# Minibinder design against a Dictyobacter CobW/HypB/UreG domain

The target is a CobW/HypB/UreG nucleotide-binding domain-containing protein from Dictyobacter, and the sequence used may be just one domain of it. The site comprises a β-strand near its C-terminus and a largely hydrophobic surface between that strand and a neighboring helix.

Target sequence: MSKVSIVQNILAVNERISNDIHQLLAERQVCTINLMSSAGAGKTTLLEQTIKRLKGRLEIGVIEGDVETSADAERIEAAGAQAVQIITQGTCHLEAHMVQIALNELDLEPLDILFIENVGNLVCPAGWNLGEDLKIVVVSTNRR

Starting binder, 73 residues: MEEEEEEEVEVRKMSPGEALLYIKQIAQEYAEKGKKAVIIVSKPPDDDNMVVVTVFVVRDKRSALEKIIERLR

Co-folded model of the target and the binder:
């Protein structure tokens, strides 16, 4: 089996799982957004502020993709959403099976919107379907 | 004066592979120019293995996500 065939098989498995996720969330009328950005673009802060602006109007869940800490999930919960942390263990992207496991930790019944906050990298995450309805990419300058 | 929010909506239909390259190019260009954008990748109604890429040029990205969510309702 060639390396090209192995990569194609991995993406096909991911696609099947992503379709299951999409069907589950669509049946519950949960709009699912895959949120991506360049590193240092302030994606978590943007999401936190958005949750605060929508509090009382929409029920929001968040799956956080972060390598290092649960601090982002705590901030999101404080803003008024359900949150689950995924630790990618060095992977620069989320995969559908990780999202599927994380969904077991959320109460989907009341949710209107699920955000999947992807790892802070534009290149690796863009190629992986997670079952979302749309991808939103935040582009900002990193002015040091 | 009213809002100083600048929005430039570019809507393009392309393959997912083209969208990845287009997003990468926009991110590089805007980083060089000090601009901010929010890019939406969605599926067209006919779902022909294509995606629709919508680009918003924004001054304050914090309100842009809320506006996008309201358009989905």
């Amino acid at each position: 089996m060639s390396k090209v065939s192995i990569v194609q098989n991995i993406l096909a498995v991911n696609e099947r799982i992503s379709n299951d996720i999409h069907q589950l969330l669509a049946e519950r009328q949960v709009c699912t957004i895959n949120l991506m950005s360049s590193a240092g673009a302030g994606k978590t802060t943007l999401l936190e502020q958005t949750i605060k602006r929508l509090k009382g109007r929409l029920e929001i869940g968040v799956i956080e993709g972060d390598v290092e800490t649960s601090a982002d999930a705590e901030r999101i919960e404080a803003a008024g959403a359900q949150a689950v942390q995924i630790i990618t263990q060095g992977t620069c992207h989320l995969e559908a099976h990780m999202v599927q496991i994380a969904l077991n930790e959320l109460d989907l019944e009341p949710l209107d919107i699920l955000f999947i906050e992807n790892v802070g990298n534009l290149v690796c995450p863009a190629g992986w379907n997670l079952g979302e309805d749309l991808k939103i990419v935040v582009v900002s300058t990193n002015r040091r | 004066m009213e809002e100083e929010e600048e929005e430039e909506v570019e809507v393009r239909k392309m393959s997912p592979g083209e969208a990845l390259l287009y997003i990468k190019q926009i991110a590089q260009e805007y980083a060089e120019k000090g601009k901010k954008a929010v890019i939406i990748v969605s599926k067209p109604p006919d779902d022909d293995n294509m995606v629709v890429v919508t680009v918003f040029v924004v001054r304050d990205k914090r309100s842009a996500l809320e506006k996008i969510i309201e358009r989905l309702r």

The binder's second strand pairs with target K135, V137 and V139 through backbone hydrogen bonds. Its first helix covers one face of this pairing, while its second lies against the other face and the target helix running through L46 to L54.

All structures here are predicted, and every effect on binding is judged from those models rather than measured. Each step makes several changes to the working design, the best one so far.

## The paired strand and its flanking helices

Step 1 combines A37R, I39T and L72V. Binder A37 and I39 make backbone hydrogen bonds to target V139 and V137, respectively. I39 also rests on target V139, and L72 on target L134. The variant's predicted affinity falls far below that of the starting design. The model cannot place it reliably, perhaps because charged and polar groups suit this hydrophobic seam poorly.

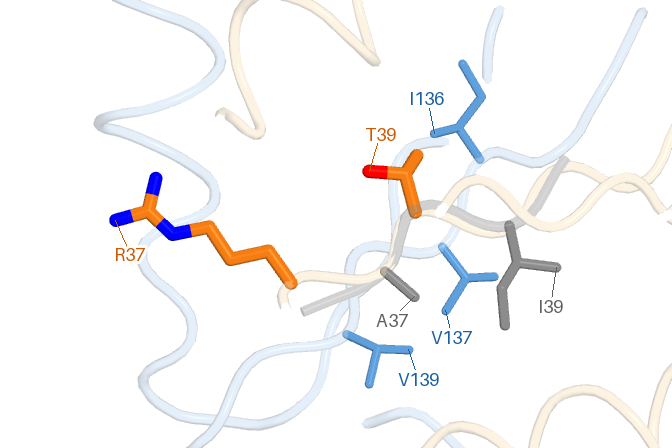
Binder changes A37R and I39T, laid onto the earlier design's pose near target I136, V137 and V139, with old side chains gray, new ones orange and target residues blue. Each close-up shows one of several predicted models, with close polar atoms joined by dashes; only those that persist from model to model count as bonds in the text.

Step 2 makes I26D, S42D and E66S. Binder I26 grazes target V139 and S42 has no consistent contact, while E66 lies against target R53 and L54 and forms salt bridges with R53 and R57. The changes seem to hurt predicted binding badly. No dependable pose emerges. Serine cannot make those salt bridges, and aspartate at 26 may destabilize the binder's first helix.

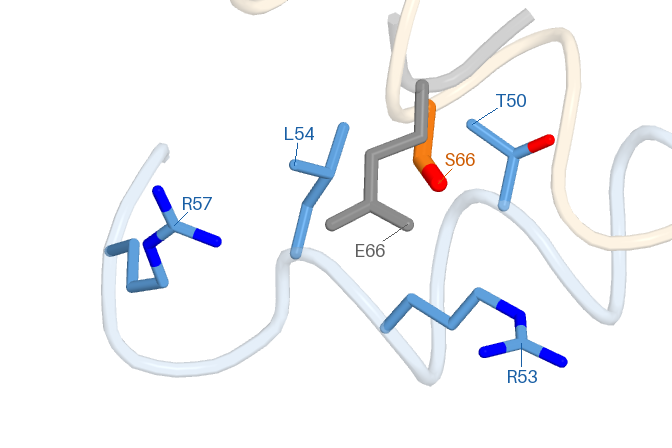
Binder change E66S beside target T50, R53, L54 and R57.

Step 3 introduces I39W and I68Y, replacing isoleucines that pack against target V139 and I136, respectively. Together, these changes in the binding region are predicted to disfavor binding strongly. The binder's position again becomes uncertain, possibly because there is too little room for two aromatic rings.

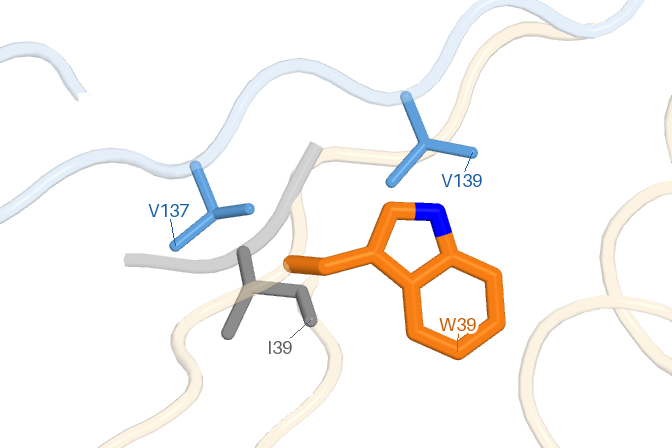
Binder change I39W beside target V137 and V139.

Step 4 makes L20E, A27V and E70R. Binder L20 brushes target L122, V123 and A126, A27 sits on target V139, and E70 forms a salt bridge with target R57. Relative to the starting design, the result is predicted to be a much better binder. All three changes enter the working design.

E20 stays peripheral, V27 keeps the V139 contact, and R70 puts a positive charge near target R57. Valine may fill its space better than alanine, but the contacts do not explain so large a gain, and no change is tested alone.

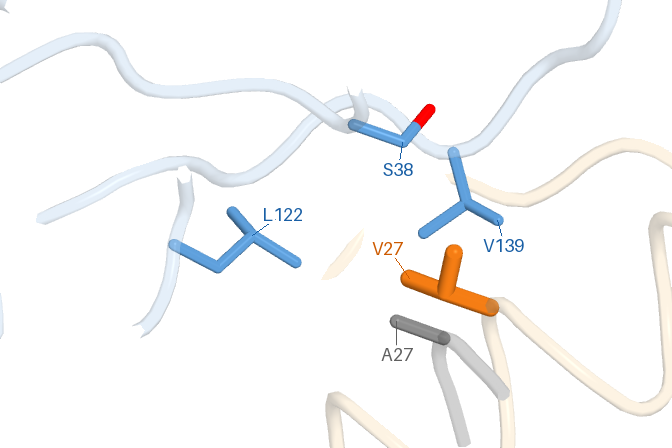
Binder change A27V beside target S38, L122 and V139.

## Around target V139 and the second helix's edges

Step 5 tries A37L, I40A and L72M. Binder A37 pairs with target V139, I40 lightly touches target L134 through I136, and L72 packs on target L134. With these changes, predicted binding weakens sharply.

L37 keeps the backbone bond and adds packing on target V139, A40 meets target L134, and M72 reaches target C31 as well as L134. However, binder I39 loses target V139, K61 loses its hydrogen bond to target S140, and I69 loses target F115. The new contacts may come at the cost of the overall fit.

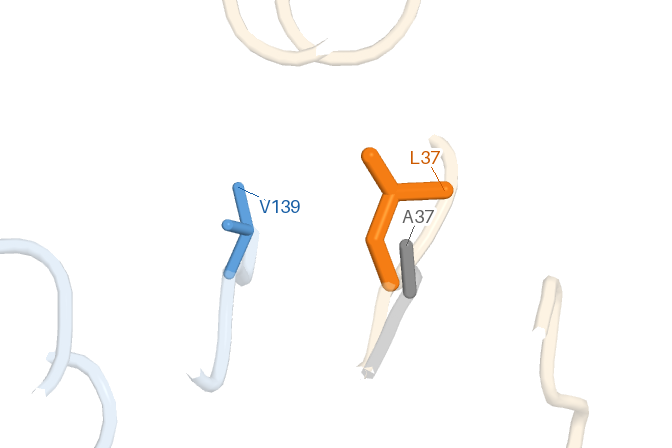
Binder change A37L beside target V139.

Step 6 pairs K35R with A37L. Both original residues meet target V139, K35 only faintly and A37 through its backbone. The variant's computed affinity is far lower than the working design's. R35 merely skims target T141. L37 again packs on target V139 while binder I39 loses it, suggesting that the two compete for space. The bond from binder K61 to target S140 and the packing of binder I68 on target I136 also disappear.

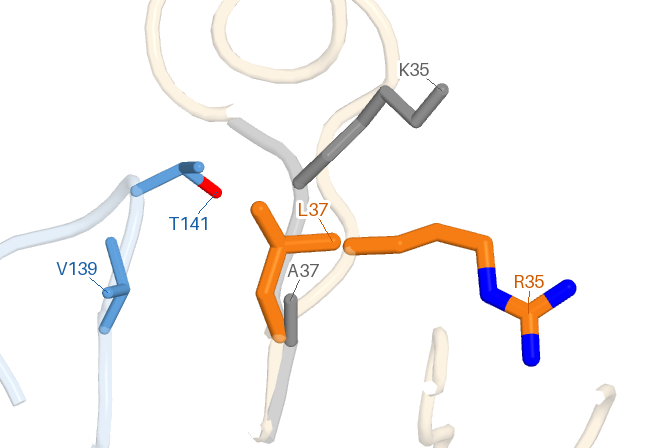
Binder changes A37L and K35R beside target V139 and T141.

Step 7 combines A31Q, A37L and E66Y. Binder A31 grazes target T141, A37 pairs with target V139, and E66 packs on target R53 and L54 with a salt bridge to R57. The changes seem to hurt predicted binding, though less severely than in step 6.

Q31 packs on target V139 and hydrogen-bonds to the S140 backbone. Y66 retains the packing but trades the salt bridge for a hydrogen bond, and binder L65 gains target F115. As in both earlier A37L variants, L37 packs on target V139 and I39 does not, which supports the idea of crowding.

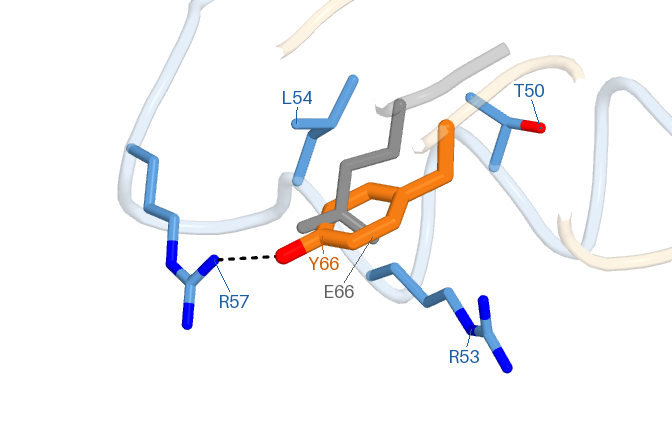
Binder change E66Y beside target T50, R53, L54 and R57.

Step 8 makes V41Y and S63D. Binder V41 packs on target K135 and pairs with its backbone, while S63 just reaches target R53. These changes are predicted to disfavor binding heavily.

Y41 keeps both interactions, and D63 finds no lasting partner. Binder I68, I69 and R71 pick up contacts, but K61 loses its hydrogen bonds to target A41 and S140, and L65 loses target L35. The second helix appears to settle in a less favorable position.

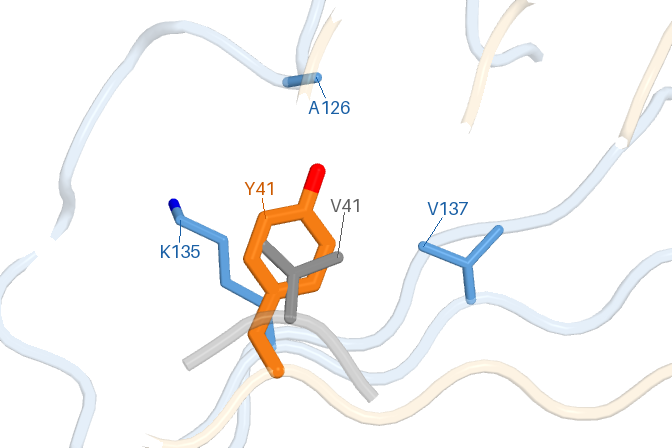
Binder change V41Y beside target A126, K135 and V137.

Step 9 introduces Y30A, I39V and L72M. Binder Y30 and I39 both pack on target V139, and L72 on target L134. Relative to the working design, the model rates this a poorer binder.

A30 hardly reaches target V139, and V39 keeps only its backbone bond to target V137. M72 extends to target C31 and I33, while binder K61 trades its bond to target S140 for packing on V138. Uncovering V139 is a plausible cause of the decline.

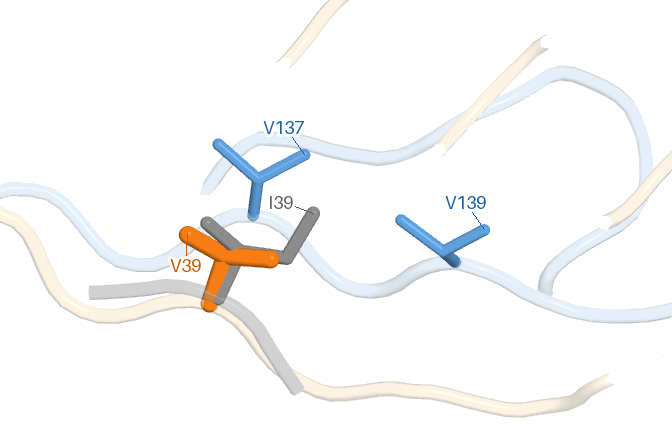
Binder change I39V beside target V137 and V139.

Step 10 tries K36Y and I39L. Binder K36 lightly contacts target V139 and S140, and I39 pairs with target V137 while packing on V139. With this pair, modelled binding weakens greatly. Y36 packs on target S140 and L39 keeps both interactions, so the contacts offer no explanation. Leucine's lower preference for β-strands may contribute.

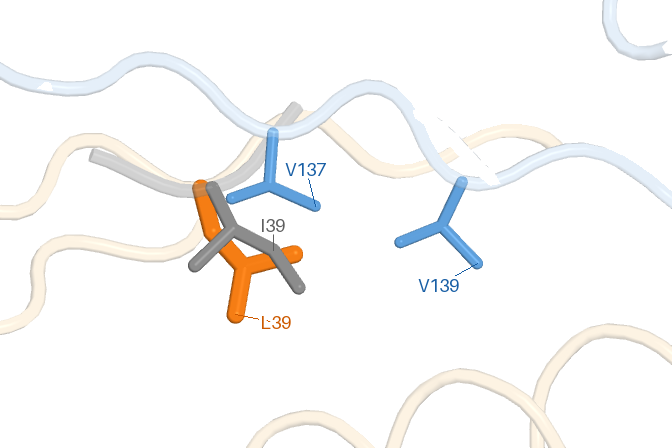
Binder change I39L beside target V137 and V139.

## The second helix and the adjoining strand

Step 11 makes K61Y, I68K and R70E. Binder K61 hydrogen-bonds to target S140 and the A41 backbone, I68 packs on target I136, and R70 lies near target R57. The variant's predicted affinity drops far below the working design's.

Y61 packs on target L46, V138 and S140 without the hydrogen bonds, and K68 has no stable contact. Binder R62 and L72 gain packing, while L65 loses target L35 and I69 loses target I113. E70 restores the salt bridge to target R57, but the losses appear to outweigh it.

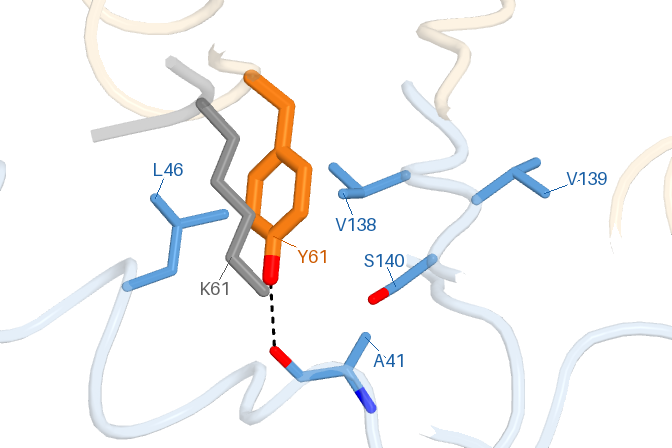
Binder change K61Y beside target A41, L46, V138, V139 and S140.

Step 12 combines I40F, L65K and I69E. Binder I40 skims the target strand, L65 packs on target L35, L46, T50 and I136, and I69 on target L54, I113 and F115. The changes seem to hurt predicted binding severely. The model finds no convincing placement, probably because burying two charges against this hydrophobic surface is costly.

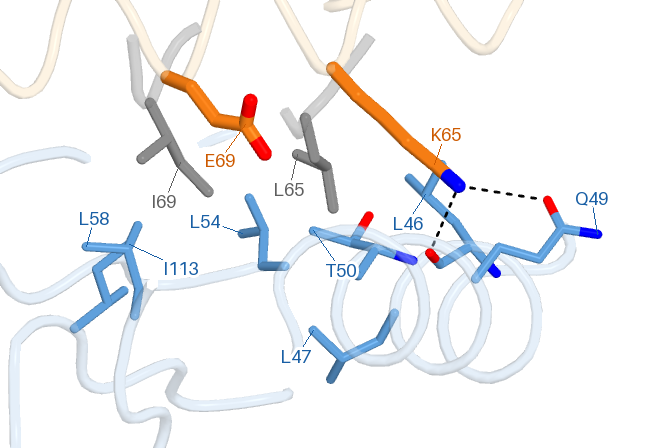
Binder changes L65K and I69E beside target L46, L47, Q49, T50, L54, L58 and I113.

Step 13 makes R62S and R73Q. Binder R62 rests on target Q49, and R73 barely reaches target L58 and D112. These changes are predicted to favor binding, and both join the working design.

S62 hydrogen-bonds to the target T50 backbone and to R53, against which it also packs. Q73 packs on target L58 and I113. Binder D60 gains a salt bridge to target R53, and K61 gains packing on target L46 and V138. Three contacts go: binder L65 with target L35, I68 with target I136, and the E66 salt bridge to target R57. Removing two arginines may ease the approach to the target's positively charged helix.

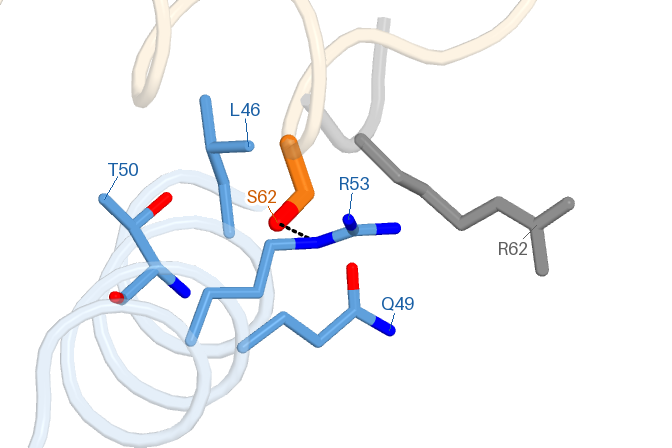
Binder change R62S beside target L46, Q49, T50 and R53.

Step 14 introduces I23T and L65M. Binder I23 packs on target V123 and V137, and L65 on target L46, T50 and I136. Relative to the working design, they make a far poorer binder in the prediction.

M65 keeps leucine's partners, but T23 retains only target V137. Binder S62 gains target Q49, while V27 loses target S38 and Q73 loses target I113. Reduced hydrophobic cover from the first helix may be responsible, although methionine's flexibility could also matter.

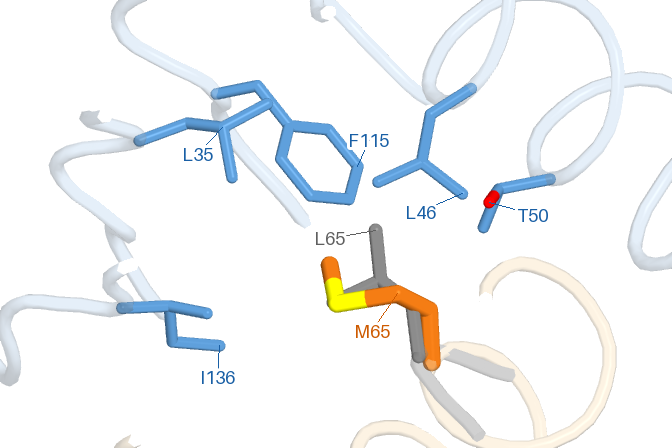
Binder change L65M beside target L35, L46, T50, F115 and I136.

Step 15 pairs S62T with L65Y. Binder S62 hydrogen-bonds to target T50 and R53, and L65 sits among target L46, T50 and I136. With these changes, predicted binding weakens steeply.

T62 loses both bonds. Y65 touches target L46, Q49 and R53 and no longer reaches I136, suggesting that the ring does not fit leucine's pocket. Binder D60 also loses its salt bridge to target R53, E66 loses target L54, and V27 loses target S38.

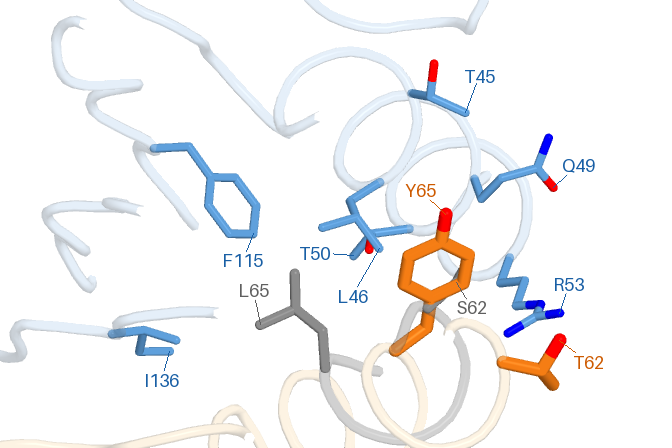
Binder changes L65Y and S62T beside target T45, L46, Q49, T50, R53, F115 and I136.

Step 16 makes I39V and R70V. Binder I39 pairs with target V137 and packs on V139, while R70 lies against target R57 despite their like charges. The variant's computed affinity is far below the working design's, and it has no reliable pose. I39V still allowed a pose in step 9, so valine's poor helix-forming tendency at 70 may add to any loss of packing at 39.

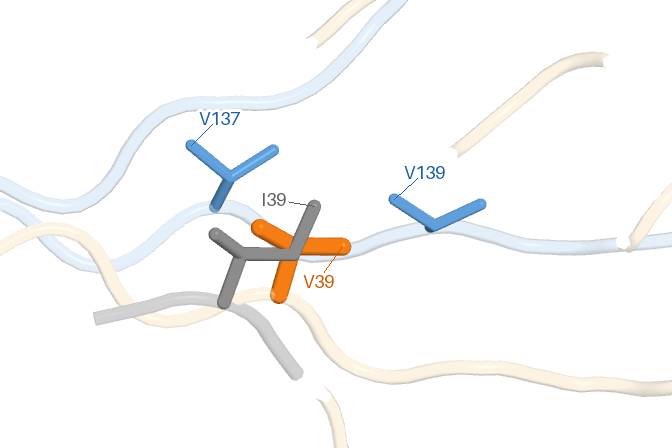
Binder change I39V beside target V137 and V139.

## The resulting design

The best design comes from step 13 and carries L20E, A27V, R62S, E70R and R73Q. It is predicted to bind far better than the start, with a confidently modelled interface.

Final binder: MEEEEEEEVEVRKMSPGEAELYIKQIVQEYAEKGKKAVIIVSKPPDDDNMVVVTVFVVRDKSSALEKIIRRLQ

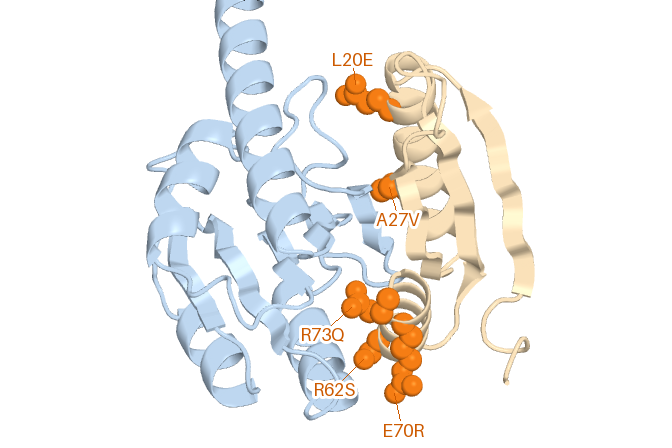
The whole final complex, with the target pale blue, the binder pale orange and side chains that differ from the start as orange spheres.

## What the target wants

The predictions favor backbone pairing of binder positions 37, 39 and 41 with target V139, V137 and K135. They prefer a small alanine at 37, isoleucine at 39 and valine at 41, with hydrophobic I23 and V27 alongside. On the second helix, they favor aliphatic L65, I69 and L72 against the surface formed by target L46, L54, I113, F115, L134 and I136.

Around that core, the favored pattern is polar: binder K61 bonding to the target A41 backbone, a small S62 and acidic D60 and E66 at target R53, and Q73 at target L58. A salt bridge from position 70 appears dispensable.

The predictions argue against charges in the hydrophobic core, bulky residues on the paired strand, aromatic rings at 61, 65 or 68, and reduced cover over target V139. Because every change came with others, these preferences are inferences from combinations.